# Mutations in a nanobody designed against a YlxQ family RNA-binding protein

The target is a YlxQ family RNA-binding protein from Bacillales.

Target sequence: MKVGREKWISLLGLAARARELVSGEELVINDIRRKNVYLVLISADASAATAKKIQDKCQHYDIPYKVGADRFVLGSAIGKAERVVIGVKSKGFAGKISDLMDQ

Starting nanobody, numbered sequentially rather than by an antibody scheme: QVQLQESGGGLVQPGGSLRLSCAASGSISSSDLWGWYRQAPGKQREPVAISFSESDTIYAEPVKGRFTISRDNAQNKVYLQMNSLKPEDTAVYYCWLWDDDLDRESWGQGTQVTVSS

Predicted starting complex, target first:
């Protein structure tokens, strides 16, 4: 089934082209601390240590997170080789991506 | 597939204003995204404004406070009001739509905006 999963990945690509994303562990953590992101995406194949670190930061600063795809799918969607952690800086994109992922 | 047609471009002096219009043919959902992109000579196409709803919009930093996107869902139109225009706003402006149901973009043909100093 391609509906839903493809849509949120496509929407992630749109957010990248709109310059509404931040990616990479350190940069995303910085924007979590500033509350400058509305959703954090973590690849399903992230190491346990990385996943826990990001999730703990999200919980501390009350930022929602979702786990999905793998690092290569996330990277490719935003024009990178691979990415484990992505922050969404737009409330509109964050809401639509989150809703599509919950389907 | 939705067809988009821009209008309202032209030549304007710095500090002036223009209002761009974009008409969509076909069925448009309230869940669709509308936007405007622009491409200046020798540069890549870049986002200007994206509307998620009548009240949920984002703007590129160089245009914040000067440009306003708005929707007319009844007439299947989107507008870009451009105030306090600067020479660096000179570009071809493209209407853009994301069809939420079909996971697909549509682009207009573009309208030239020239701000001459």
């Amino acid at each position: 089934m391609k509906v839903g999963r493809e849509k949120w990945i496509s929407l992630l690509g749109l957010a990248a082209r709109a310059r509404e994303l931040v990616s990479g562990e350190e940069l995303v953590i910085n924007d979590i601390r500033r509350k400058n992101v509305y959703l954090v995406l973590i690849s399903a194949d992230a190491s346990a240590a990385t996943a826990k670190k990001i999730q703990d930061k999200c919980q501390h600063y009350d930022i929602p997170y979702k786990v999905g795809a793998d690092r290569f799918v996330l990277g490719s969607a935003i024009g990178k080789a691979e990415r484990v952690v992505i922050g969404v800086k737009s409330k509109g994109f964050a809401g639509k991506i989150s809703d599509l992922m919950d389907q | 597939q939705v067809q988009l047609q821009e209008s309202g471009g032209g030549l304007v002096q710095p500090g002036g204003s223009l209002r761009l219009s974009c008409a969509a043919s076909g069925s448009i959902s309230s869940s669709d995204l509308w936007g405007w992109y622009r491409q200046a000579p020798g540069k890549q196409r870049e986002p200007v404004a994206i509307s998620f709803s009548e009240s949920d919009t984002i703007y590129a930093e160089p245009v914040k406070g000067r440009f306003t996107i708005s929707r007319d869902n009844a007439q299947n139109k989107v507008y870009l009001q451009m105030n306090s225009l600067k020479p660096e706003d000179t570009a071809v402006y493209y209407c853009w739509l994301w069809d939420d149901d079909l996971d697909r973009e549509s682009w207009g043909q573009g309208t030239q905006v020239t701000v001459s100093s």

All structures and changes in binding described here are computed predictions, unconfirmed by measurement.

## L33Y and W98I

The first variant changes two binder residues: L33 in CDR1, which rests against target K96, and W98 in CDR3, which covers the target's helical residues S10, L11 and L14. The net prediction for L33Y with W98I is poorer binding. The starting design remains the parent sequence, the best so far and the basis for the next variant.

No reliable pose emerges. Isoleucine may cover too little of the helix, or tyrosine may crowd position 33, but the two effects cannot be separated.

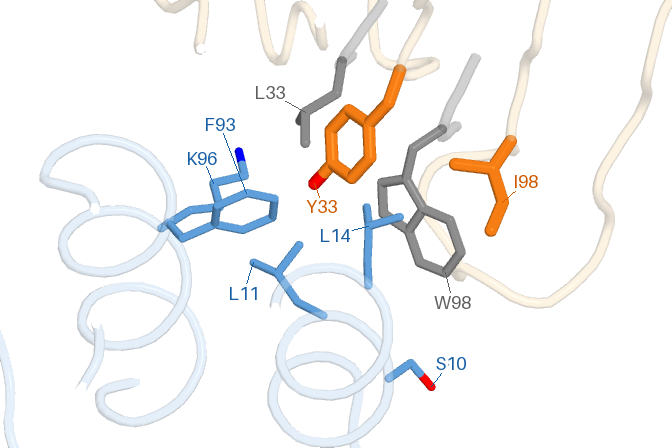
L33Y and W98I near target S10, L11, L14, F93 and K96, with old side chains in gray, new ones in orange and target residues in blue. Only one of the repeated predictions is pictured each time, with dashes for its possible hydrogen bonds; the description keeps to bonds found in a majority of the models.

## I58N

Binder I58, in CDR2, lies against target E20 and F93. With I58N in place, the binder is predicted to underperform the parent sequence, and the mutation is dropped. The complex cannot be modelled with confidence. Asparagine plausibly gives up nonpolar contact with the F93 ring without gaining enough in this setting.

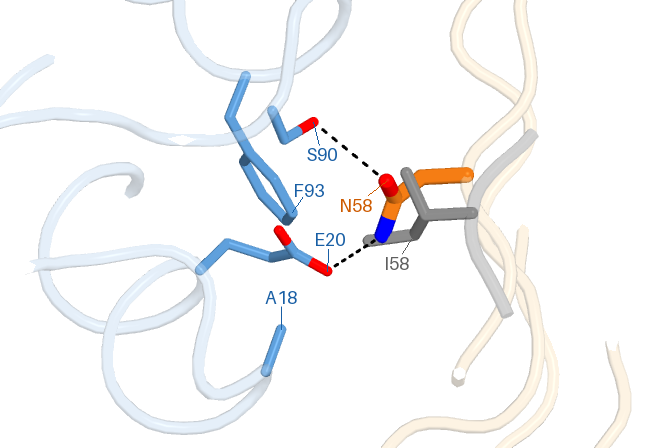
I58N near target A18, E20, S90 and F93.

## I50F and W98V

Binder I50, also in CDR2, contacts target F93, while W98 spans target S10, L11 and L14. Introduced together, I50F and W98V compromise the predicted affinity, and neither is kept. The binder's placement is uncertain. A phenyl ring may be too bulky at position 50 and valine too small at 98, though either could account for the loss.

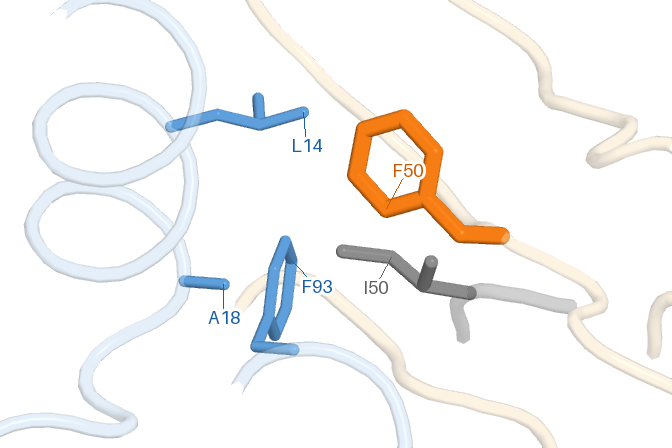
I50F near target L14, A18 and F93.

## W98F and D101A

This variant replaces the binder's W98, over target S10, L11 and L14, and its CDR3 neighbour D101, which only grazes target K7. Versus the parent sequence, it is expected to be the weaker binder and is set aside. Without a trustworthy pose, the cause could be either the smaller ring or the loss of a negative charge near a lysine.

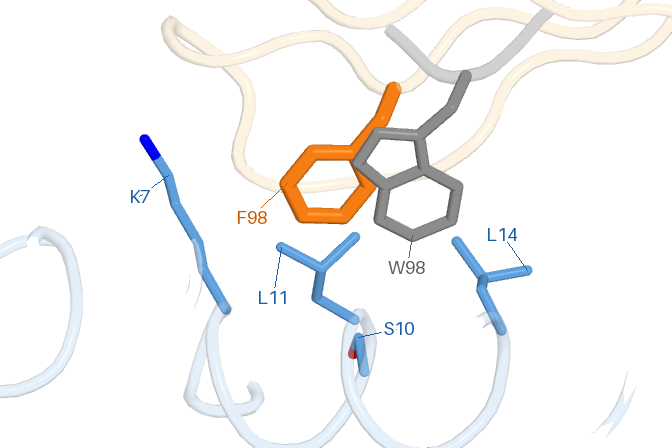
W98F near target K7, S10, L11 and L14.

## D103R

Binder D103, in CDR3, sits against target K7. If we introduce D103R, the predicted result is far looser binding, so the parent sequence stands. No dependable pose is found, but a long, positively charged side chain beside a lysine would plausibly cause both crowding and repulsion.

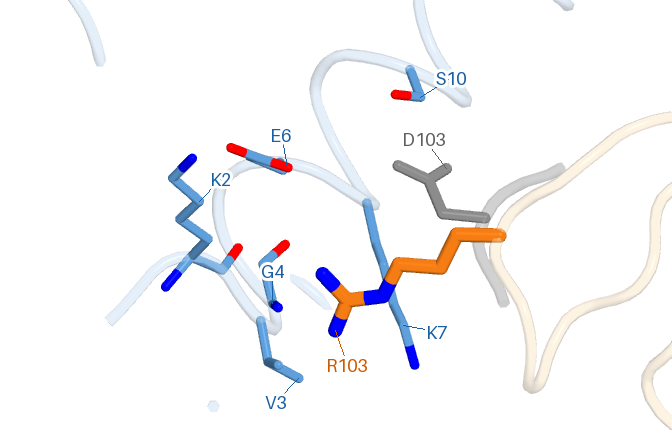
D103R, laid onto the earlier design's pose, near target K2, V3, G4, E6, K7 and S10.

## F52Y

Binder F52, in CDR2, nestles against G92, F93 and K96 on a second target helix. After F52Y, the modelled interface is much less stable, and the mutation is discarded. The variant has no well-defined pose. Since tyrosine adds only a hydroxyl, the site probably lacks either room or a hydrogen-bond partner for that group.

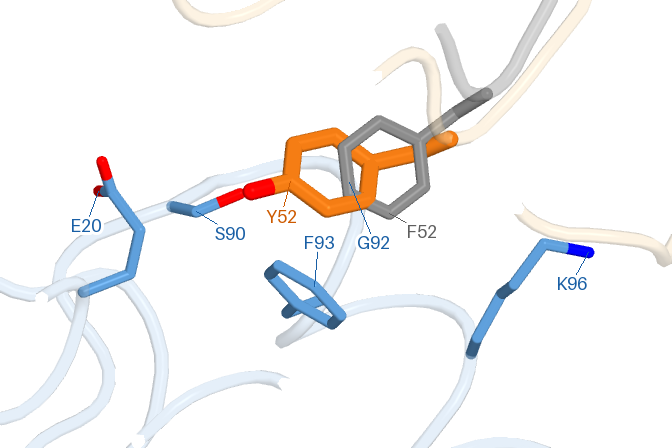
F52Y, laid onto the earlier design's pose, near target E20, S90, G92, F93 and K96.

## D103S

Here serine replaces the binder aspartate that leans on target K7. The bottom line on D103S is improved predicted binding, and this variant becomes the parent sequence.

S103 only brushes target K7 and S10. Elsewhere in CDR3, D100 trades its backbone hydrogen bond to target K7 for a salt bridge with target K96, and E105 stops packing against target L14. Because serine itself contributes so little contact, the benefit may come from a small side chain letting the loop settle differently.

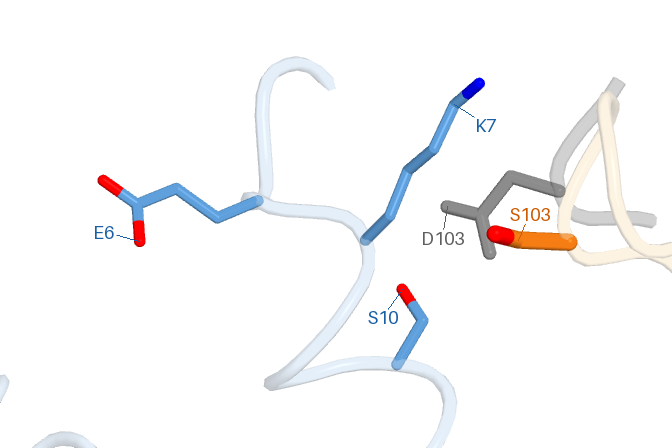
D103S near target E6, K7 and S10.

## D56E and I58N

Both mutations fall in the binder's CDR2, where D56 scarcely reaches target G92 and I58 lies against target E20 and F93. With the pair in place, the binder is predicted to outperform the parent sequence, and both are carried forward.

The longer E56 packs against target K91 and G92 and hydrogen-bonds to the G92 backbone. N58 forms hydrogen bonds with the target's loop residues E20 and S90. Binder D101 also gains a salt bridge to target K7, while binder L33 and F52 lose contact with target F93 and K96, respectively. I58N alone was unfavourable, so its polar contacts may depend on E56 anchoring the loop, although the parent sequence has also acquired S103 since then.

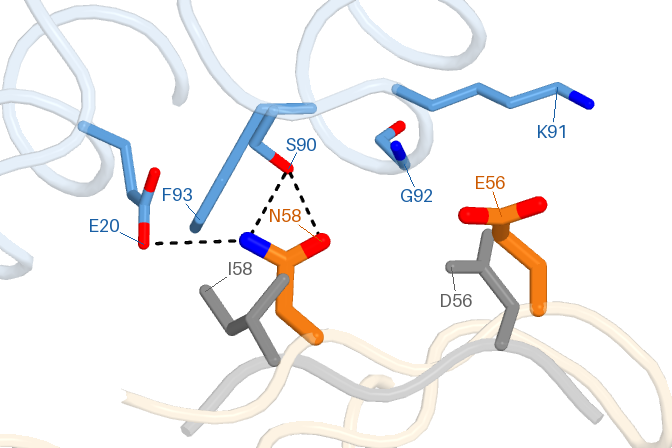
D56E and I58N near target E20, S90, K91, G92 and F93.

## F52I

Binder F52 now rests on target G92 and F93. Introduced into the binder, F52I gives a predicted affinity that is severely compromised, and phenylalanine stays. The model offers no credible pose. Isoleucine is hydrophobic, but its branched shape probably cannot reproduce a flat ring lying over the surface that glycine leaves open.

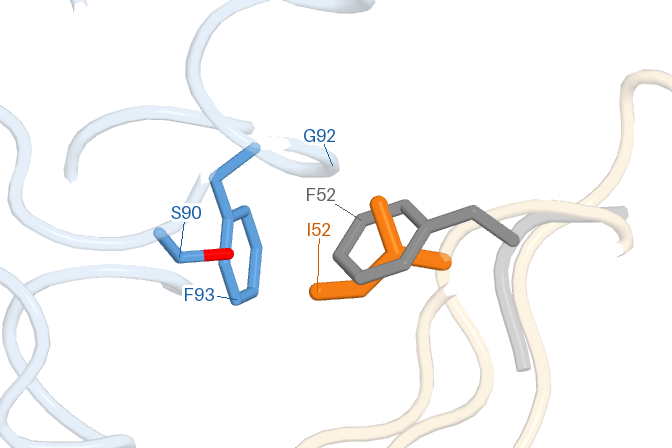
F52I near target S90, G92 and F93.

## F52Y and S103T

This variant alters binder F52, on target G92 and F93, along with S103, at the fringe of target K7 and S10. Versus the parent sequence, it is predicted to be much the weaker binder and is not retained. Its pose is unresolved. The earlier result for F52Y alone suggests that tyrosine could explain the loss, leaving threonine's share unknown.

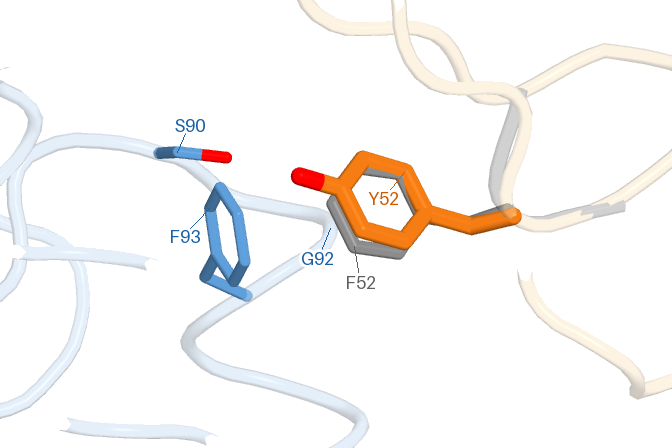
F52Y near target S90, G92 and F93.

## F52M and W98V

Two aromatic binder residues are replaced: F52, against target G92 and F93, and W98, against target S10, L11 and L14. If we introduce F52M and W98V, we can expect far looser binding, so neither is adopted.

M52 still contacts target G92 and F93, but V98 reaches only L14. Binder L102 picks up target L11, yet binder W96 loses target L14, and two salt bridges disappear: binder E46 to target R19 and binder D100 to target K96. Removing both rings appears to loosen the interface broadly, with neither mutation isolated as the cause.

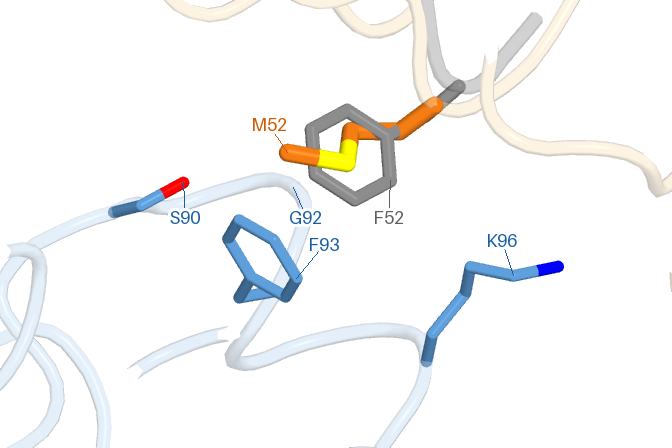
F52M near target S90, G92, F93 and K96.

## E56D

This reversion shortens binder E56, which packs against target K91 and G92 and hydrogen-bonds to the G92 backbone. The modelled interface after E56D is less stable, so glutamate is kept.

D56 makes only glancing contact with target G92, and binder W98 loses target L11. As the charge is unchanged, reach is the likely difference. The result also supports a real contribution from E56 to the earlier gain with N58.

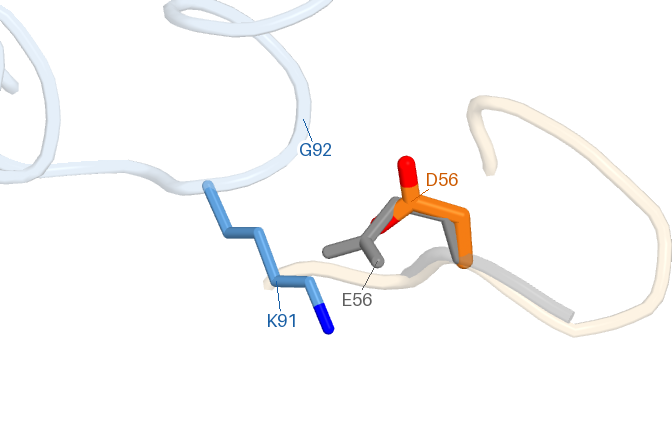
E56D near target K91 and G92.

## F52M

Methionine now replaces binder F52, over target G92 and F93, with no accompanying mutation. The verdict on F52M is far poorer predicted binding, and the parent sequence is unchanged. No pose can be assigned confidently. Taken with tyrosine and isoleucine, this suggests that the site needs a flat, wholly nonpolar ring, for which a flexible chain is no substitute.

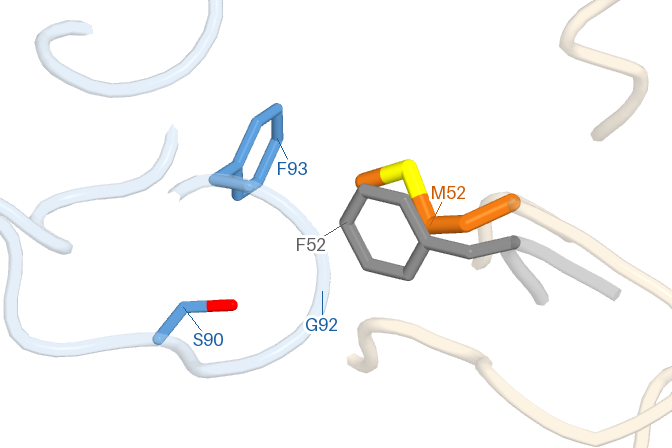
F52M near target S90, G92 and F93.

## N58F

Binder N58 hydrogen-bonds to target E20 and S90. With N58F in place, the binder is expected to fall short of the parent sequence, and asparagine stays. F58 lies against target E20 but forms neither hydrogen bond. With E56 present, this polar target loop seems better served by an amide than by hydrophobic bulk.

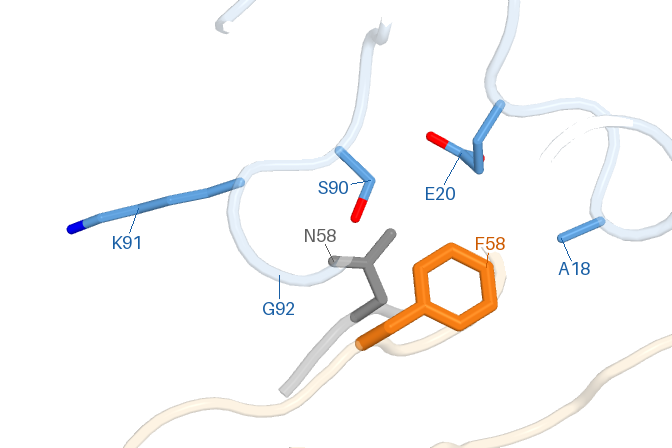
N58F near target A18, E20, S90, K91 and G92.

## L33I

Binder L33 contacts target K96. Introduced alone, L33I lowers the predicted affinity and is not carried forward. I33 leaves K96 and merely skims target L11, and the salt bridge from binder D101 to target K7 is lost. The two side chains are isomers, so branching closer to the backbone probably directs isoleucine away from the surface that leucine reaches.

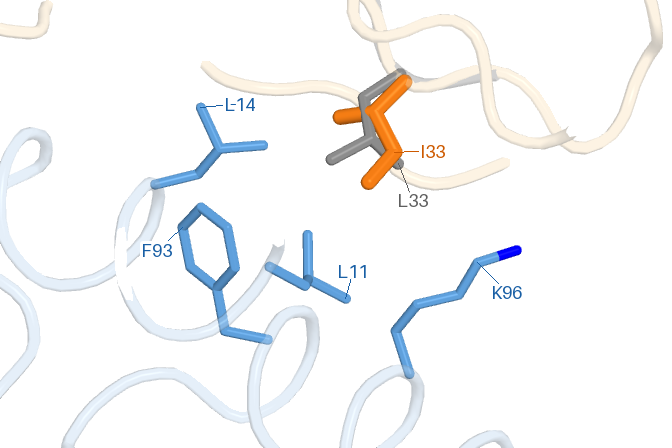
L33I near target L11, L14, F93 and K96.

## S103T

Binder S103 makes marginal contact with target K7 and S10. Versus the parent sequence, the S103T variant is predicted to be the weaker binder, so serine remains.

T103 touches the same residues just as lightly, and its own contacts do not explain the result. Further away, binder W98 loses target L11 and binder E46 loses its salt bridge to target R19. The extra methyl may shift CDR3, consistent with the smallest residue tried here faring best.

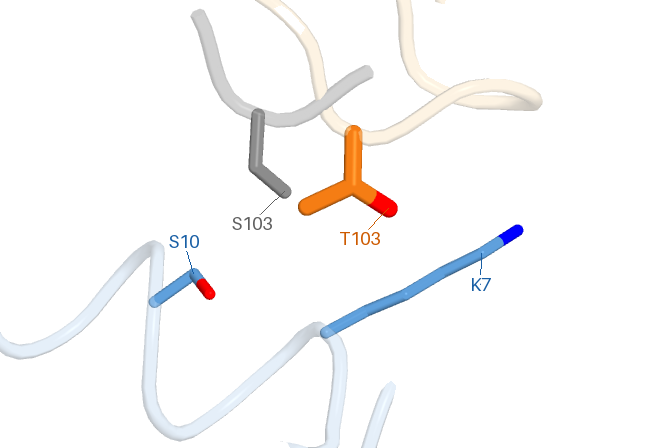
S103T near target K7 and S10.

## D100I

Binder D100, in CDR3, lies against target K96 and forms a salt bridge with it. If we introduce D100I, the predicted result is far tighter binding, and the variant becomes the new parent sequence.

I100 packs against target L100. Binder L33 regains target F93 and binder F52 regains target K96, although the salt bridge from binder E46 to target R19 is lost. An exposed salt bridge competes with water and often contributes little, so covering a leucine plausibly gains more. Releasing K96 may also let its aliphatic stem settle against F52.

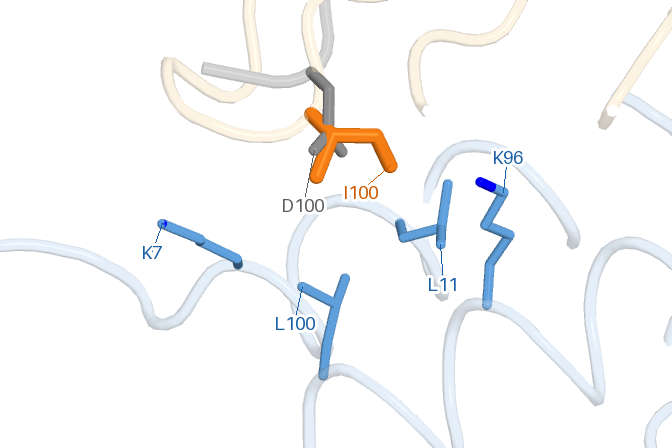
D100I near target K7, L11, K96 and L100.

## I100M

Binder I100 rests on target L100. After I100M, the modelled interface is about as stable as before, and the parent sequence keeps isoleucine. M100 reaches target L11 and K96 as well as L100, while binder L33 loses target F93. The wider contact may be offset by that loss and by the cost of ordering a flexible chain. Hydrophobic character seems to matter more here than exact shape.

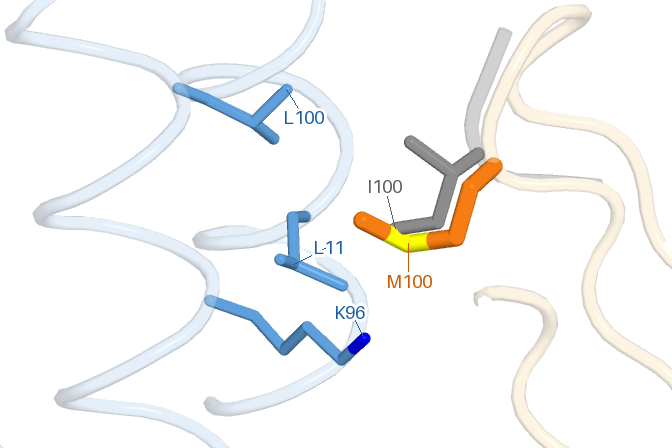
I100M near target L11, K96 and L100.

## W98F and D101A

This pair returns in a changed setting: binder W98 still covers target S10, L11 and L14, but binder D101 now forms a salt bridge with target K7. The prediction for W98F with D101A is poorer binding, and both are dropped.

F98 retains target L11 and L14 but loses S10, and A101 barely reaches target K7. Binder I100 gains contact with target K96, evidently without compensating. Either the smaller ring or the missing salt bridge could be responsible.

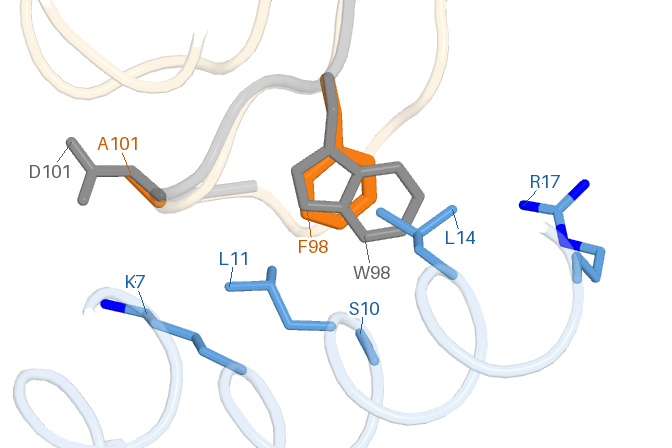
W98F and D101A near target K7, S10, L11, L14 and R17.

## The resulting design

The best design carries D56E, I58N, D100I and D103S. It is predicted to bind far better than the starting nanobody, and its interface is modelled with confidence.

Final sequence: QVQLQESGGGLVQPGGSLRLSCAASGSISSSDLWGWYRQAPGKQREPVAISFSESETNYAEPVKGRFTISRDNAQNKVYLQMNSLKPEDTAVYYCWLWDIDLSRESWGQGTQVTVSS

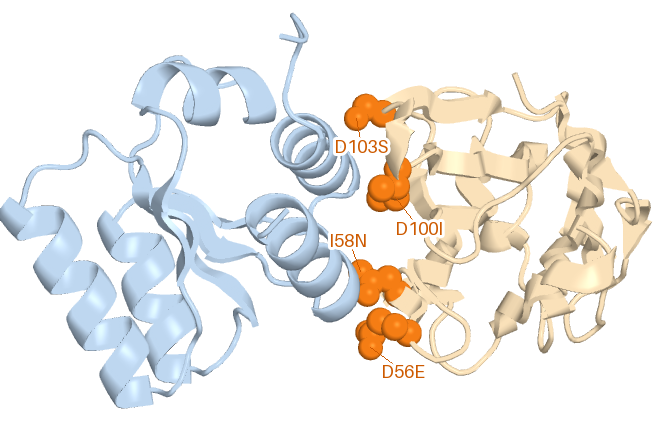
The whole final complex, with the target in pale blue, the binder in pale orange and side chains that differ from the start as orange spheres.

## What this target asks of a binder

The predictions favor hydrophobic coverage of two target helices. On the helix bearing G92, F93, K96 and L100, binder position 52 needs phenylalanine, supported by L33 and I50, and position 100 suits isoleucine or methionine. On the other helix, binder W96 and W98 cover target L14, with W98 extending over S10 and L11. Every variant replacing W98 is predicted to bind less well, although each also carries a second mutation.

Around this core, the predictions favor polar side chains of suitable reach. Binder E56 extends to target K91 and G92, and in its company N58 hydrogen-bonds to target E20 and S90. Binder D101 and E105 pair with target K7 and R17, though their separate contributions are untested. Position 103 is best kept small, as serine.

The changes to avoid, on these predictions, are tyrosine or an aliphatic residue at binder position 52, isoleucine at 33, aspartate at 56, phenylalanine at 58, and arginine or threonine at 103. Aspartate at 100 is also disfavored, even though it can form a salt bridge, most likely because a hydrophobic side chain there makes better use of the target's L100.